Researcher: The target is an esterase from Bacillales, possibly a single domain of it, with this sequence: MEPDNRQEALRRMEEQARPTFWGYLGCELVSLDEHRAVVALDIQEHHLNLIGILHGGVHTSLLDSAMGLLAMEARPDADVVTSNLNMHFTAPVGKGKVLATAELLHRSGKMITAQGRLTDERSTLLSLATASFRVIDRKRS

The starting minibinder is: SEEEDEALLTDADEQQVQDLVLAGFRALRKMSPTLSPEQLLAKIDAGNAAAMAKFTDPRERRIARVVHYYLLRVWDKQFAPPQ

Predicted structure:
């Protein structure tokens, strides 16, 4: 895809995602290609848990979203759903911008496997994940 | 049938199908600013017709039929007009 067409396609994807959980969290799509996705979030007060650090559910949601975008890009003919996601939380964060960077690990048959890391802008590792996604077949009649 | 064709693919053939479907998707996306959904569909069908005219080997023809099936699904999901 030419750079201008890719940027327009990404903008349309974000527009469609705005009324969903993606928009509710305030996610920003930074980049997406067939091998890598980057999603950003500016931490707001409602993203924090009771002790004032980024909620584990927000870590998880960002990484699931970034890896899921790669899975969708890998199977544009189908819907994909998260089958398994494993999280490791390595450092707290309470403010600023965080980046979820996902990489495709493997695709074959009806399974897609990816990994991802959540970092702050100084590249400090905040959490990491692995995930698998299943292709859902849509029969046409 | 598409189900019969899929069942006869080796793992290597399935990988080739997926690679070709992705290449086709990227090509359709590049053309989508200037072509209508119907014109994109015509491109998919023309590609299949060209493959059937070119290939006589049963394996190559099977791969082409499965690729065509998945590109029709890509068109429906990514490019067809909203219902």
């Amino acid at each position: 895809m030419e750079p201008d067409n890719r940027q327009e396609a990404l903008r349309r994807m974000e527009e469609q995602a705005r009324p969903t959980f993606w928009g509710y969290l305030g996610c920003e799509l930074v980049s997406l290609d067939e091998h890598r996705a980057v999603v950003a979030l500016d931490i707001q007060e409602h993203h924090l848990n009771l002790i004032g650090i980024l909620h584990g559910g927000v870590h998880t949601s960002l990484l699931d979203s970034a890896m899921g975008l790669l899975a969708m890009e890998a199977r544009p003919d189908a819907d994909v759903v998260t089958s398994n996601l494993n999280m490791h939380f390595t450092a707290p964060v309470g403010k600023g911008k965080v980046l979820a960077t996902a990489e495709l690990l493997h695709r074959s048959g009806k399974m897609i496997t990816a990994q991802g890391r959540l970092t702050d802008e100084r590249s400090t590792l905040l959490s990491l994940a692995t995930a698998s996604f299943r292709v859902i077949d849509r029969k046409r009649s | 049938s598409e189900e019969e064709d899929e069942a006869l693919l080796t793992d290597a053939d399935e990988q080739q199908v997926q690679d070709l479907v992705l290449a086709g998707f990227r090509a359709l996306r590049k053309m989508s600013p200037t072509l209508s959904p119907e014109q994109l569909l015509a491109k998919i069908d023309a590609g299949n017709a060209a493959a059937m005219a070119k290939f006589t080997d049963p394996r190559e023809r099977r791969i082409a039929r499965v690729v065509h099936y998945y590109l029709l699904r890509v068109w429906d999901k990514q490019f067809a007009p909203p219902q």

Modeller: All structures and effects on binding here are computed predictions, not measurements.

Researcher: The first round combines Q18S, R73H and Q78V. Binder Q18 hydrogen-bonds to target R107, binder R73 forms a salt bridge with target D137, and binder Q78 lies against target P76, hydrogen-bonding to its backbone. What happens?

Modeller: The variant ranks far worse than the start, with no reliable placement on the target. Shortening three polar side chains probably costs their bonds, but no single substitution can be blamed.

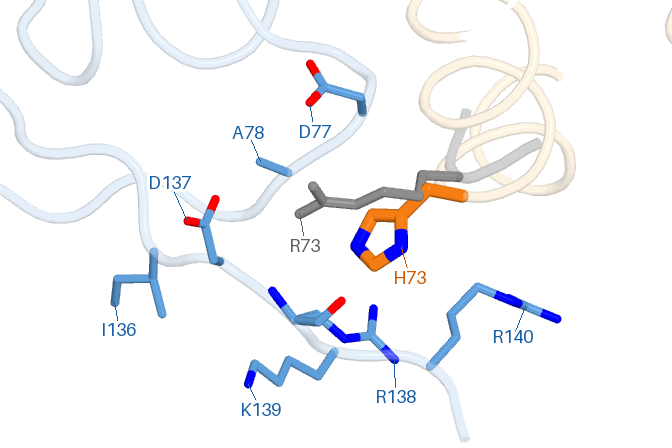
R73H overlaid on the earlier pose near target D137 and R138, with the old side chain gray, the new one orange and target residues blue. The close-ups each come from a single predicted structure, whose polar contacts are dashed; some don't hold up in repeat predictions, and the text doesn't count them.

Researcher: What about P33A? This binder loop proline rests against target N5.

Modeller: Predicted affinity falls sharply, and the binding position becomes uncertain. Proline restricts the backbone, so alanine may loosen the loop as well as offering less contact surface.

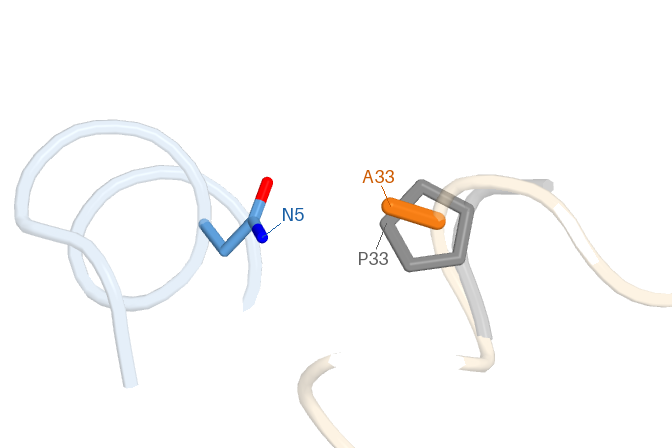
P33A overlaid on the earlier pose, beside target N5.

Researcher: E3D alters a glutamate in the binder's first helix that pairs with target K139.

Modeller: It scores far below the start and has no dependable pose. Aspartate keeps the charge but is one carbon shorter, so it may fail to reach the lysine.

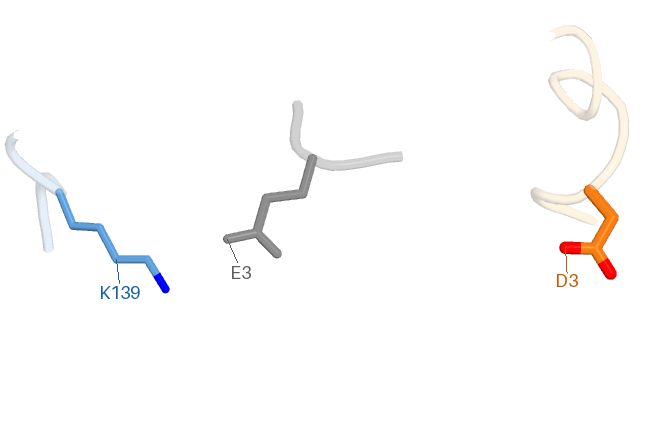
E3D overlaid on the earlier pose, beside target K139.

Researcher: And V74L, where the valine in the binder's fourth helix sits against target P76 and D77?

Modeller: That ranks much lower, without a clear docking position. Both side chains are hydrophobic, so size or shape is the likely issue: leucine may crowd this target loop.

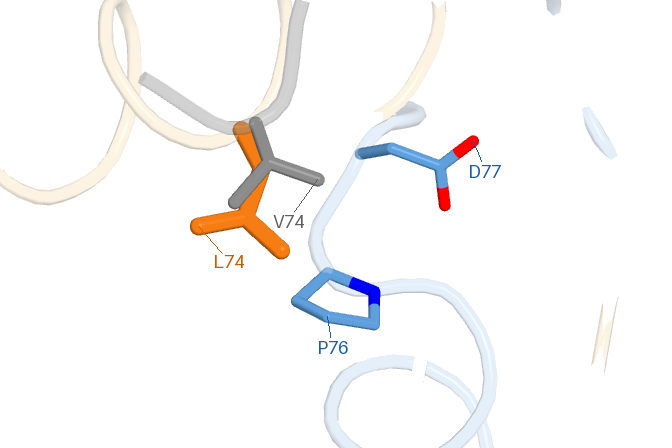
V74L with target P76 and D77.

Researcher: L22E changes a leucine in the binder's second helix that contacts target A74 and P76.

Modeller: Predicted affinity drops steeply, and no convincing complex emerges. Alanine and proline offer a largely nonpolar surface, where a charged group would probably lose water without gaining a partner.

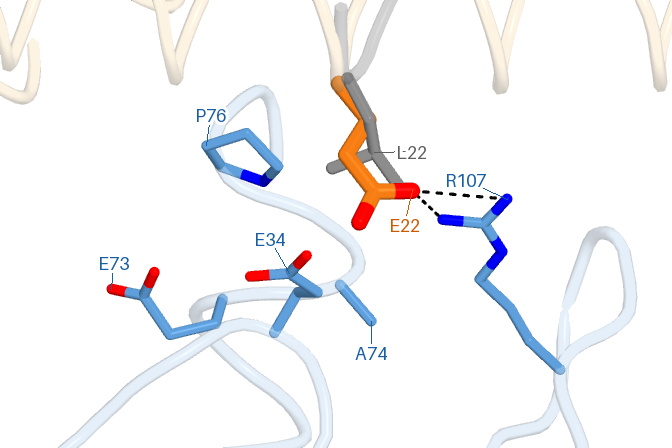
L22E with target A74, P76 and their neighbours.

Researcher: Next come Q15R, D19S and F25V together. Binder Q15 grazes target R107, binder D19 forms a salt bridge with it, and binder F25 covers target P76.

Modeller: The set ranks far worse, and its pose is unresolved. It replaces an acidic partner of target R107, adds positive charge nearby and shrinks a packing residue. Any of these could contribute.

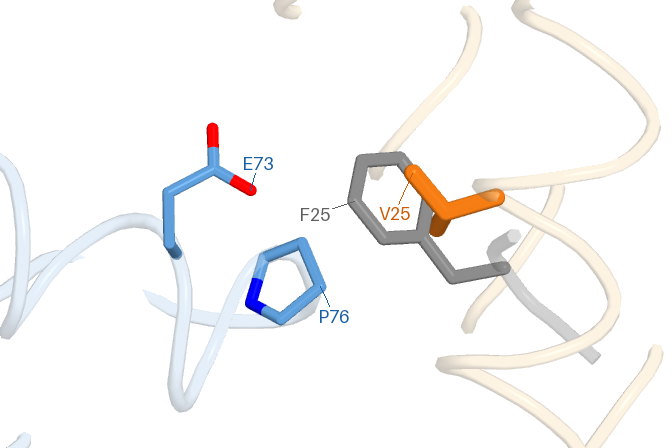
F25V with target E73 and P76.

Researcher: How does F79L fare? That fourth-helix phenylalanine has no consistent contact with the target.

Modeller: It scores below the start, again without a trustworthy pose. Interface contacts don't explain this, though the ring might support the binder's own fold.

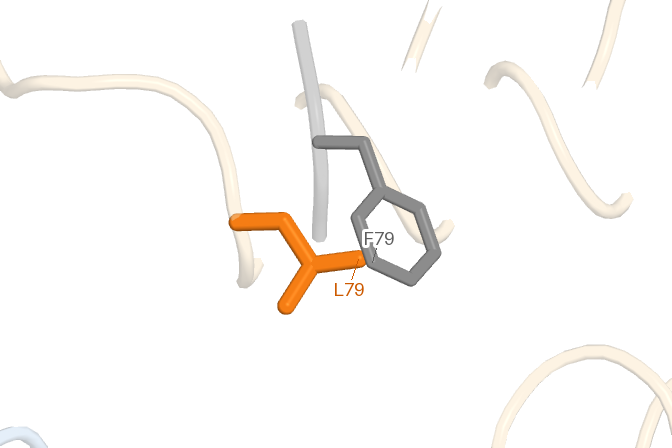
F79L, with no target residue near enough to draw.

Researcher: Q15D puts an acid where the binder's glutamine just brushes target R107.

Modeller: The ranking is essentially unchanged, so the substitution is not kept. The aspartate makes no lasting target contact. An opposite charge nearby apparently adds little unless the side chains actually meet.

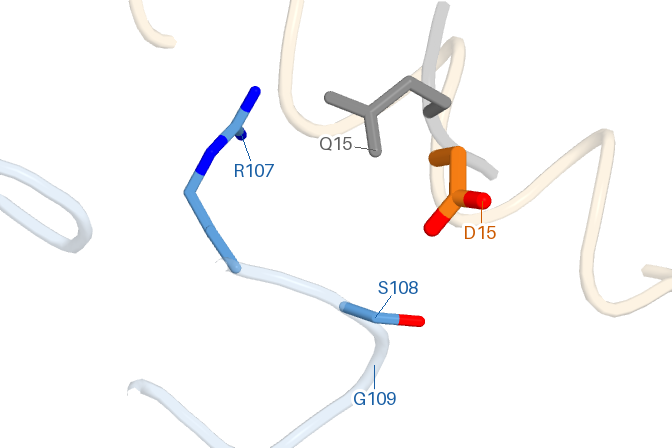
Q15D with target R107, S108 and G109.

Researcher: Then K77L. The binder's lysine lies along target A78 and pairs with target D79.

Modeller: Predicted affinity falls a long way, leaving the placement in doubt. Leucine cannot form a salt bridge, which suggests that the charge pairing matters here.

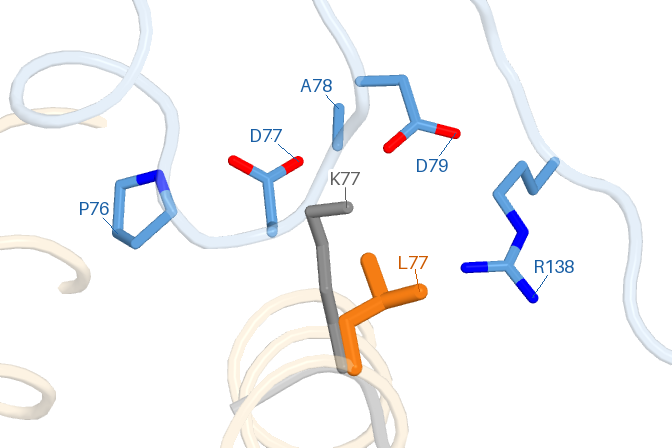
K77L overlaid on the earlier pose, near target A78 and D79.

Researcher: What does R29F do? This second-helix arginine touches target M1 and forms a salt bridge with target E73.

Modeller: It ranks far lower, with no settled pose. A rigid, uncharged ring probably suits this polar patch poorly and leaves the target glutamate without its partner.

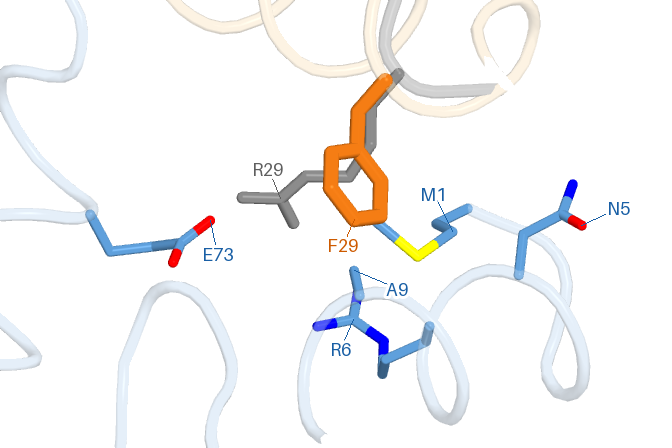
R29F overlaid on the earlier pose, near target M1, R6 and E73.

Researcher: E3H returns to the binder glutamate that pairs with target K139.

Modeller: This scores below the start and cannot be placed reliably. With both aspartate and histidine losing ground, the starting pose may need glutamate's combination of reach and negative charge.

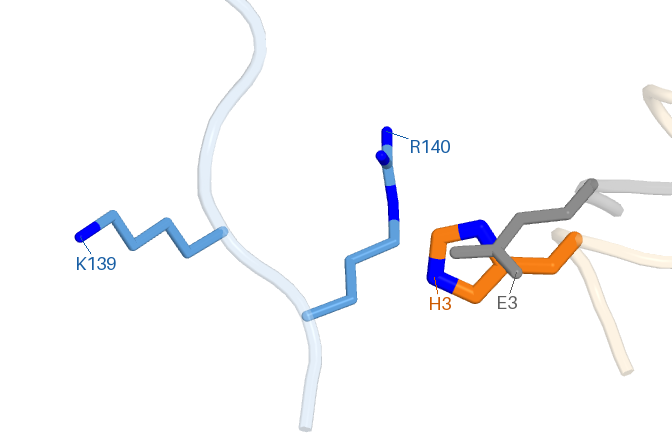
E3H with target K139 and R140.

Researcher: Y70R replaces a tyrosine in the binder's fourth helix that leans on target D77.

Modeller: Predicted affinity rises substantially, making this the best design so far, and later rounds build on it. The arginine still lies against target D77, and its positive charge plausibly complements that acid, although no salt bridge is predicted and the like-charged target R75 is close.

Other contacts shift too. Binder Q15 hydrogen-bonds to the backbone of target R107, binder V21 meets target D77, and binder R26 forms a salt bridge with target E34, while binder Q78 leaves target P76. The benefit may come partly from this resettling.

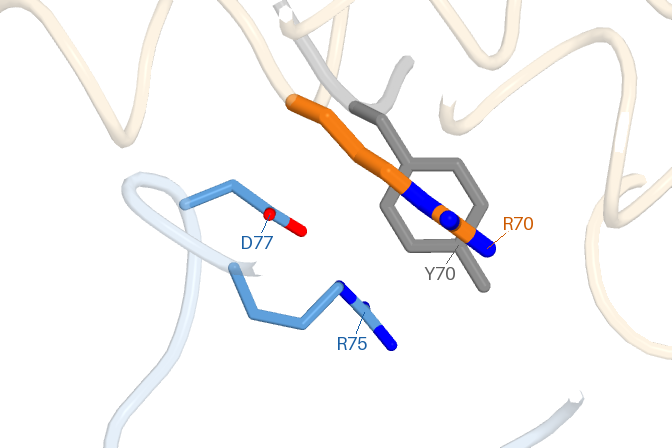
Y70R with target R75 and D77.

Researcher: On that background, what about L22R, at the leucine contacting target A74 and P76?

Modeller: It ranks worse than the best design so far. The arginine touches target A74 and hydrogen-bonds to its backbone, but loses target P76 and approaches the positive target R107. Binder Q15, Q18 and D19 all lose their bonds to that arginine, perhaps through repulsion. With either charge faring badly, this position seems to favor a hydrophobic side chain.

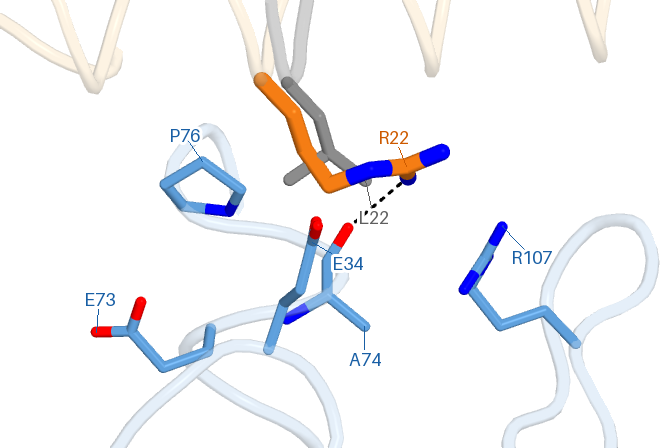
L22R with target A74, P76 and R107.

Researcher: Now Q15Y, F25L and R73V. Binder Q15 bonds to the backbone of target R107, binder F25 rests on target P76, and binder R73 now lies against target D77.

Modeller: Together they score below the best design so far. The replacements retain those contacts, with the tyrosine adding target S108 and the valine target R138. However, binder V21 loses target D77 and binder L22 loses target A74. That lost packing may outweigh the additions, though the substitutions cannot be judged separately.

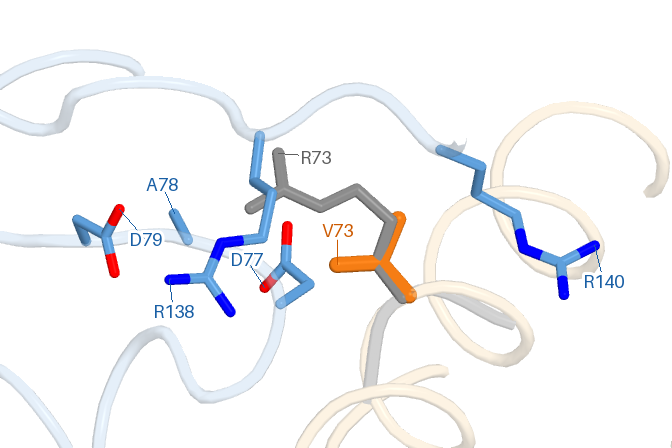
R73V with target D77, R138 and their neighbours.

Researcher: E14Q removes the charge from a second-helix glutamate that forms a salt bridge with target R75.

Modeller: Predicted affinity falls markedly. The glutamine has no stable target contact, binder Q15 and Q18 lose their hydrogen bonds to target R107, and binder Q18 also leaves target R75. Since the two side chains are almost the same size, the charge probably anchors this stretch of helix.

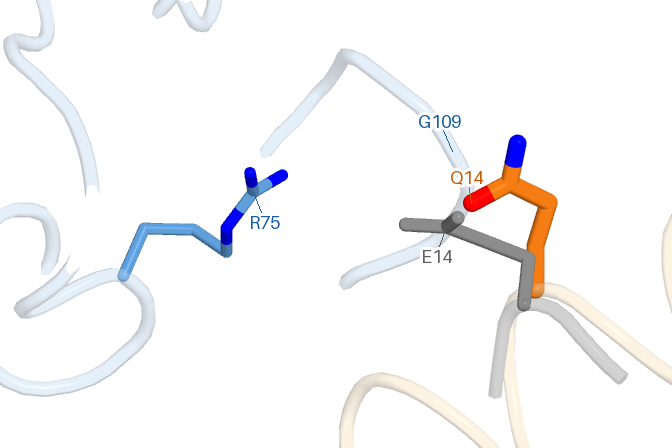
E14Q with target R75 and G109.

Researcher: What about Q15L, F25H and M52Q? Binder Q15 bonds to the backbone of target R107, binder F25 contacts target P76, and binder M52, in the third helix, makes no regular target contact.

Modeller: This combination ranks higher and becomes the best design so far, so all three are carried forward. The leucine trades the hydrogen bond for packing against target R107 and S108, the histidine keeps a ring on target P76, and the glutamine stays clear of the interface.

Binder E14 also reaches target G109, binder Q18 moves its backbone partner from target G109 to S108, and binder K77 bonds to the backbone of target A78. A closer fit is plausible, but similar contacts appear in lower-ranking variants, and no one substitution can take the credit.

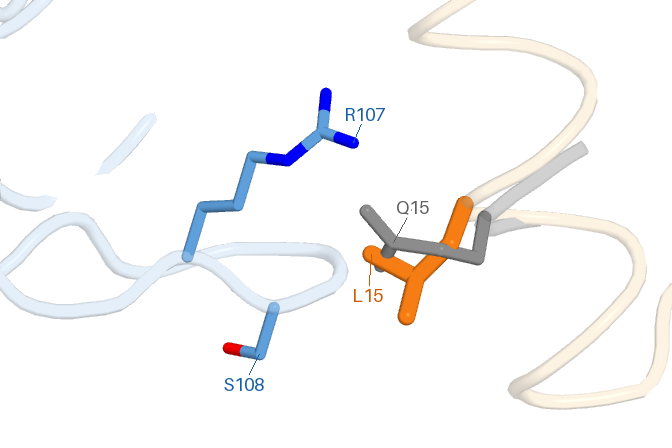
Q15L with target R107 and S108.

Researcher: Next are L15F, R70M and Q78H. Binder L15 sits on target R107 and S108, binder R70 lies against target D77 near R75, and binder Q78 has a backbone hydrogen bond with target R12.

Modeller: The result scores far below the best design so far. Phenylalanine and methionine keep the packing, and histidine contacts target P76 and bonds to its backbone. But binder E14 loses both its salt bridge with target R75 and its contact with target G109. That loss and the missing charge at binder position 70 are both plausible causes, given the single substitutions at those sites.

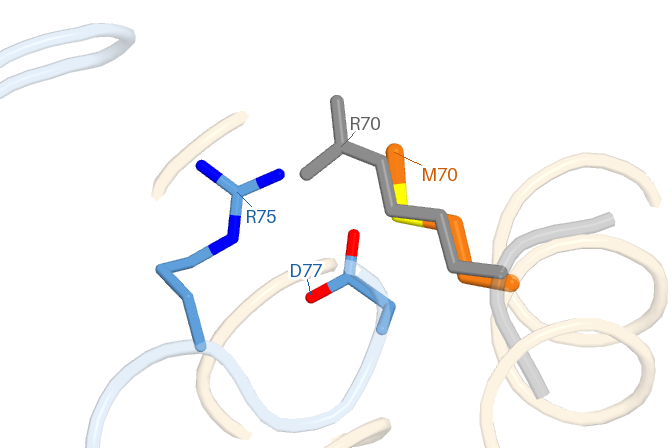
R70M with target R75 and D77.

Researcher: How about H25Y, R29H and R73E? Binder H25 touches target P76, binder R29 pairs with target E73 near R6, and binder R73 contacts target D77 and bonds to the backbone of target R138.

Modeller: They rank much worse, and the binder adopts a different pose. The tyrosine meets target Q115 and L128, the histidine target L125 and L128, and the glutamate target L105. Removing two arginines beside target acids, and making one of them acidic, may undermine the original site.

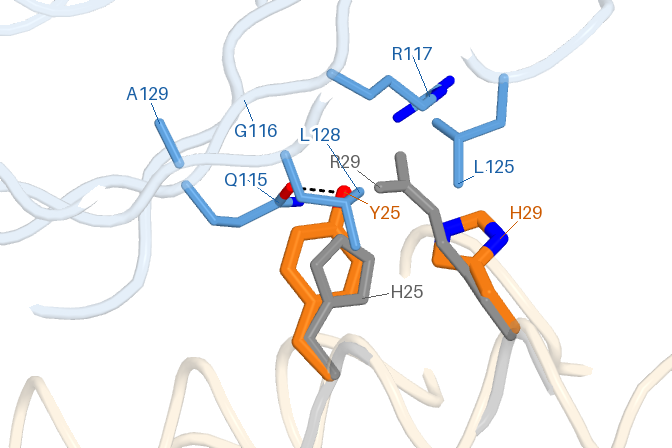
H25Y and R29H near target Q115, L125 and L128, with the old binder overlaid on the new pose.

Researcher: K77R changes the binder lysine that pairs with target D79 and bonds to the backbone of target A78.

Modeller: Predicted affinity holds about level, so lysine stays. Arginine preserves both interactions and adds packing on target D77 and A78 and a bond to the backbone of target P76, while binder Q78 loses its bond with target R12. Set beside leucine's result, this suggests that positive charge matters more than extra contacts.

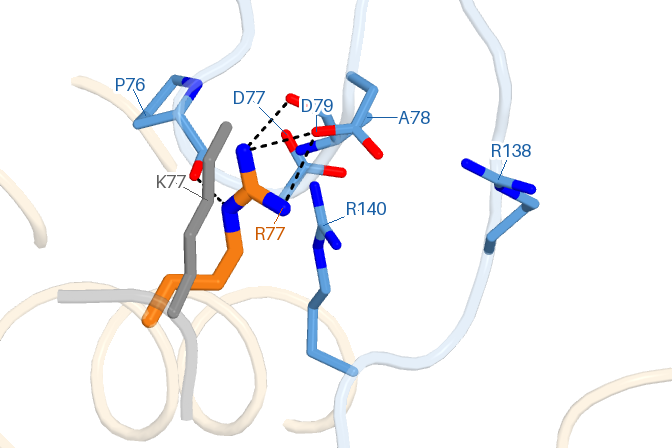
K77R with target P76, D77, A78 and D79.

Researcher: Which design is best overall?

Modeller: The one carrying Q15L, F25H, M52Q and Y70R. It ranks far above the start and has a confidently predicted interface. Its sequence is: SEEEDEALLTDADELQVQDLVLAGHRALRKMSPTLSPEQLLAKIDAGNAAAQAKFTDPRERRIARVVHYRLLRVWDKQFAPPQ

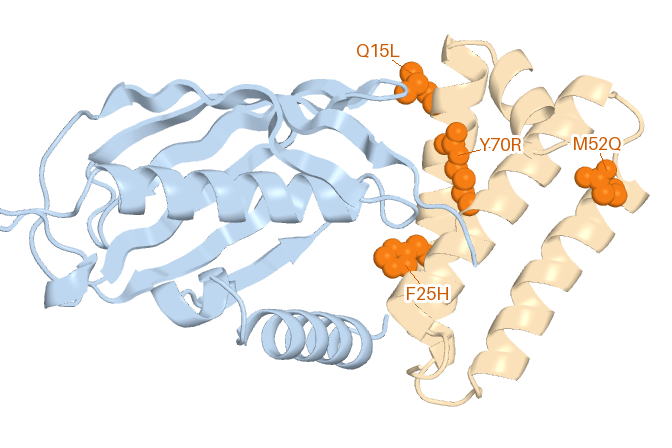
The final complex, with the target pale blue, the binder pale orange and side chains that differ from the start as orange spheres.

Researcher: So what does this target want from a binder?

Modeller: The predictions favor the binder's second and fourth helices fitting around the target stretch from E73 to D79. Binder L22 and V74 supply modestly sized hydrophobic groups against target P76, joined by a ring at binder position 25. Binder L15 covers target R107 and S108, though its benefit is seen only in combination, and binder P33 appears worth keeping beside target N5.

Charges surround that packing. The favored arrangement has acidic binder E14 and D19 facing target R75 and R107, and basic binder R26, R29, R70 and K77 facing target E34, E73, D77 and D79 respectively. Single substitutions give the clearest support to glutamate at binder position 14, arginine at 70, and lysine or arginine at 77.

On the binder, the predictions argue against a charge at position 22, leucine at 74, and neutralizing positions 14, 29 or 77. Many of the losses arise on the starting design, whose pose seems easily disturbed, so they say less about the final one.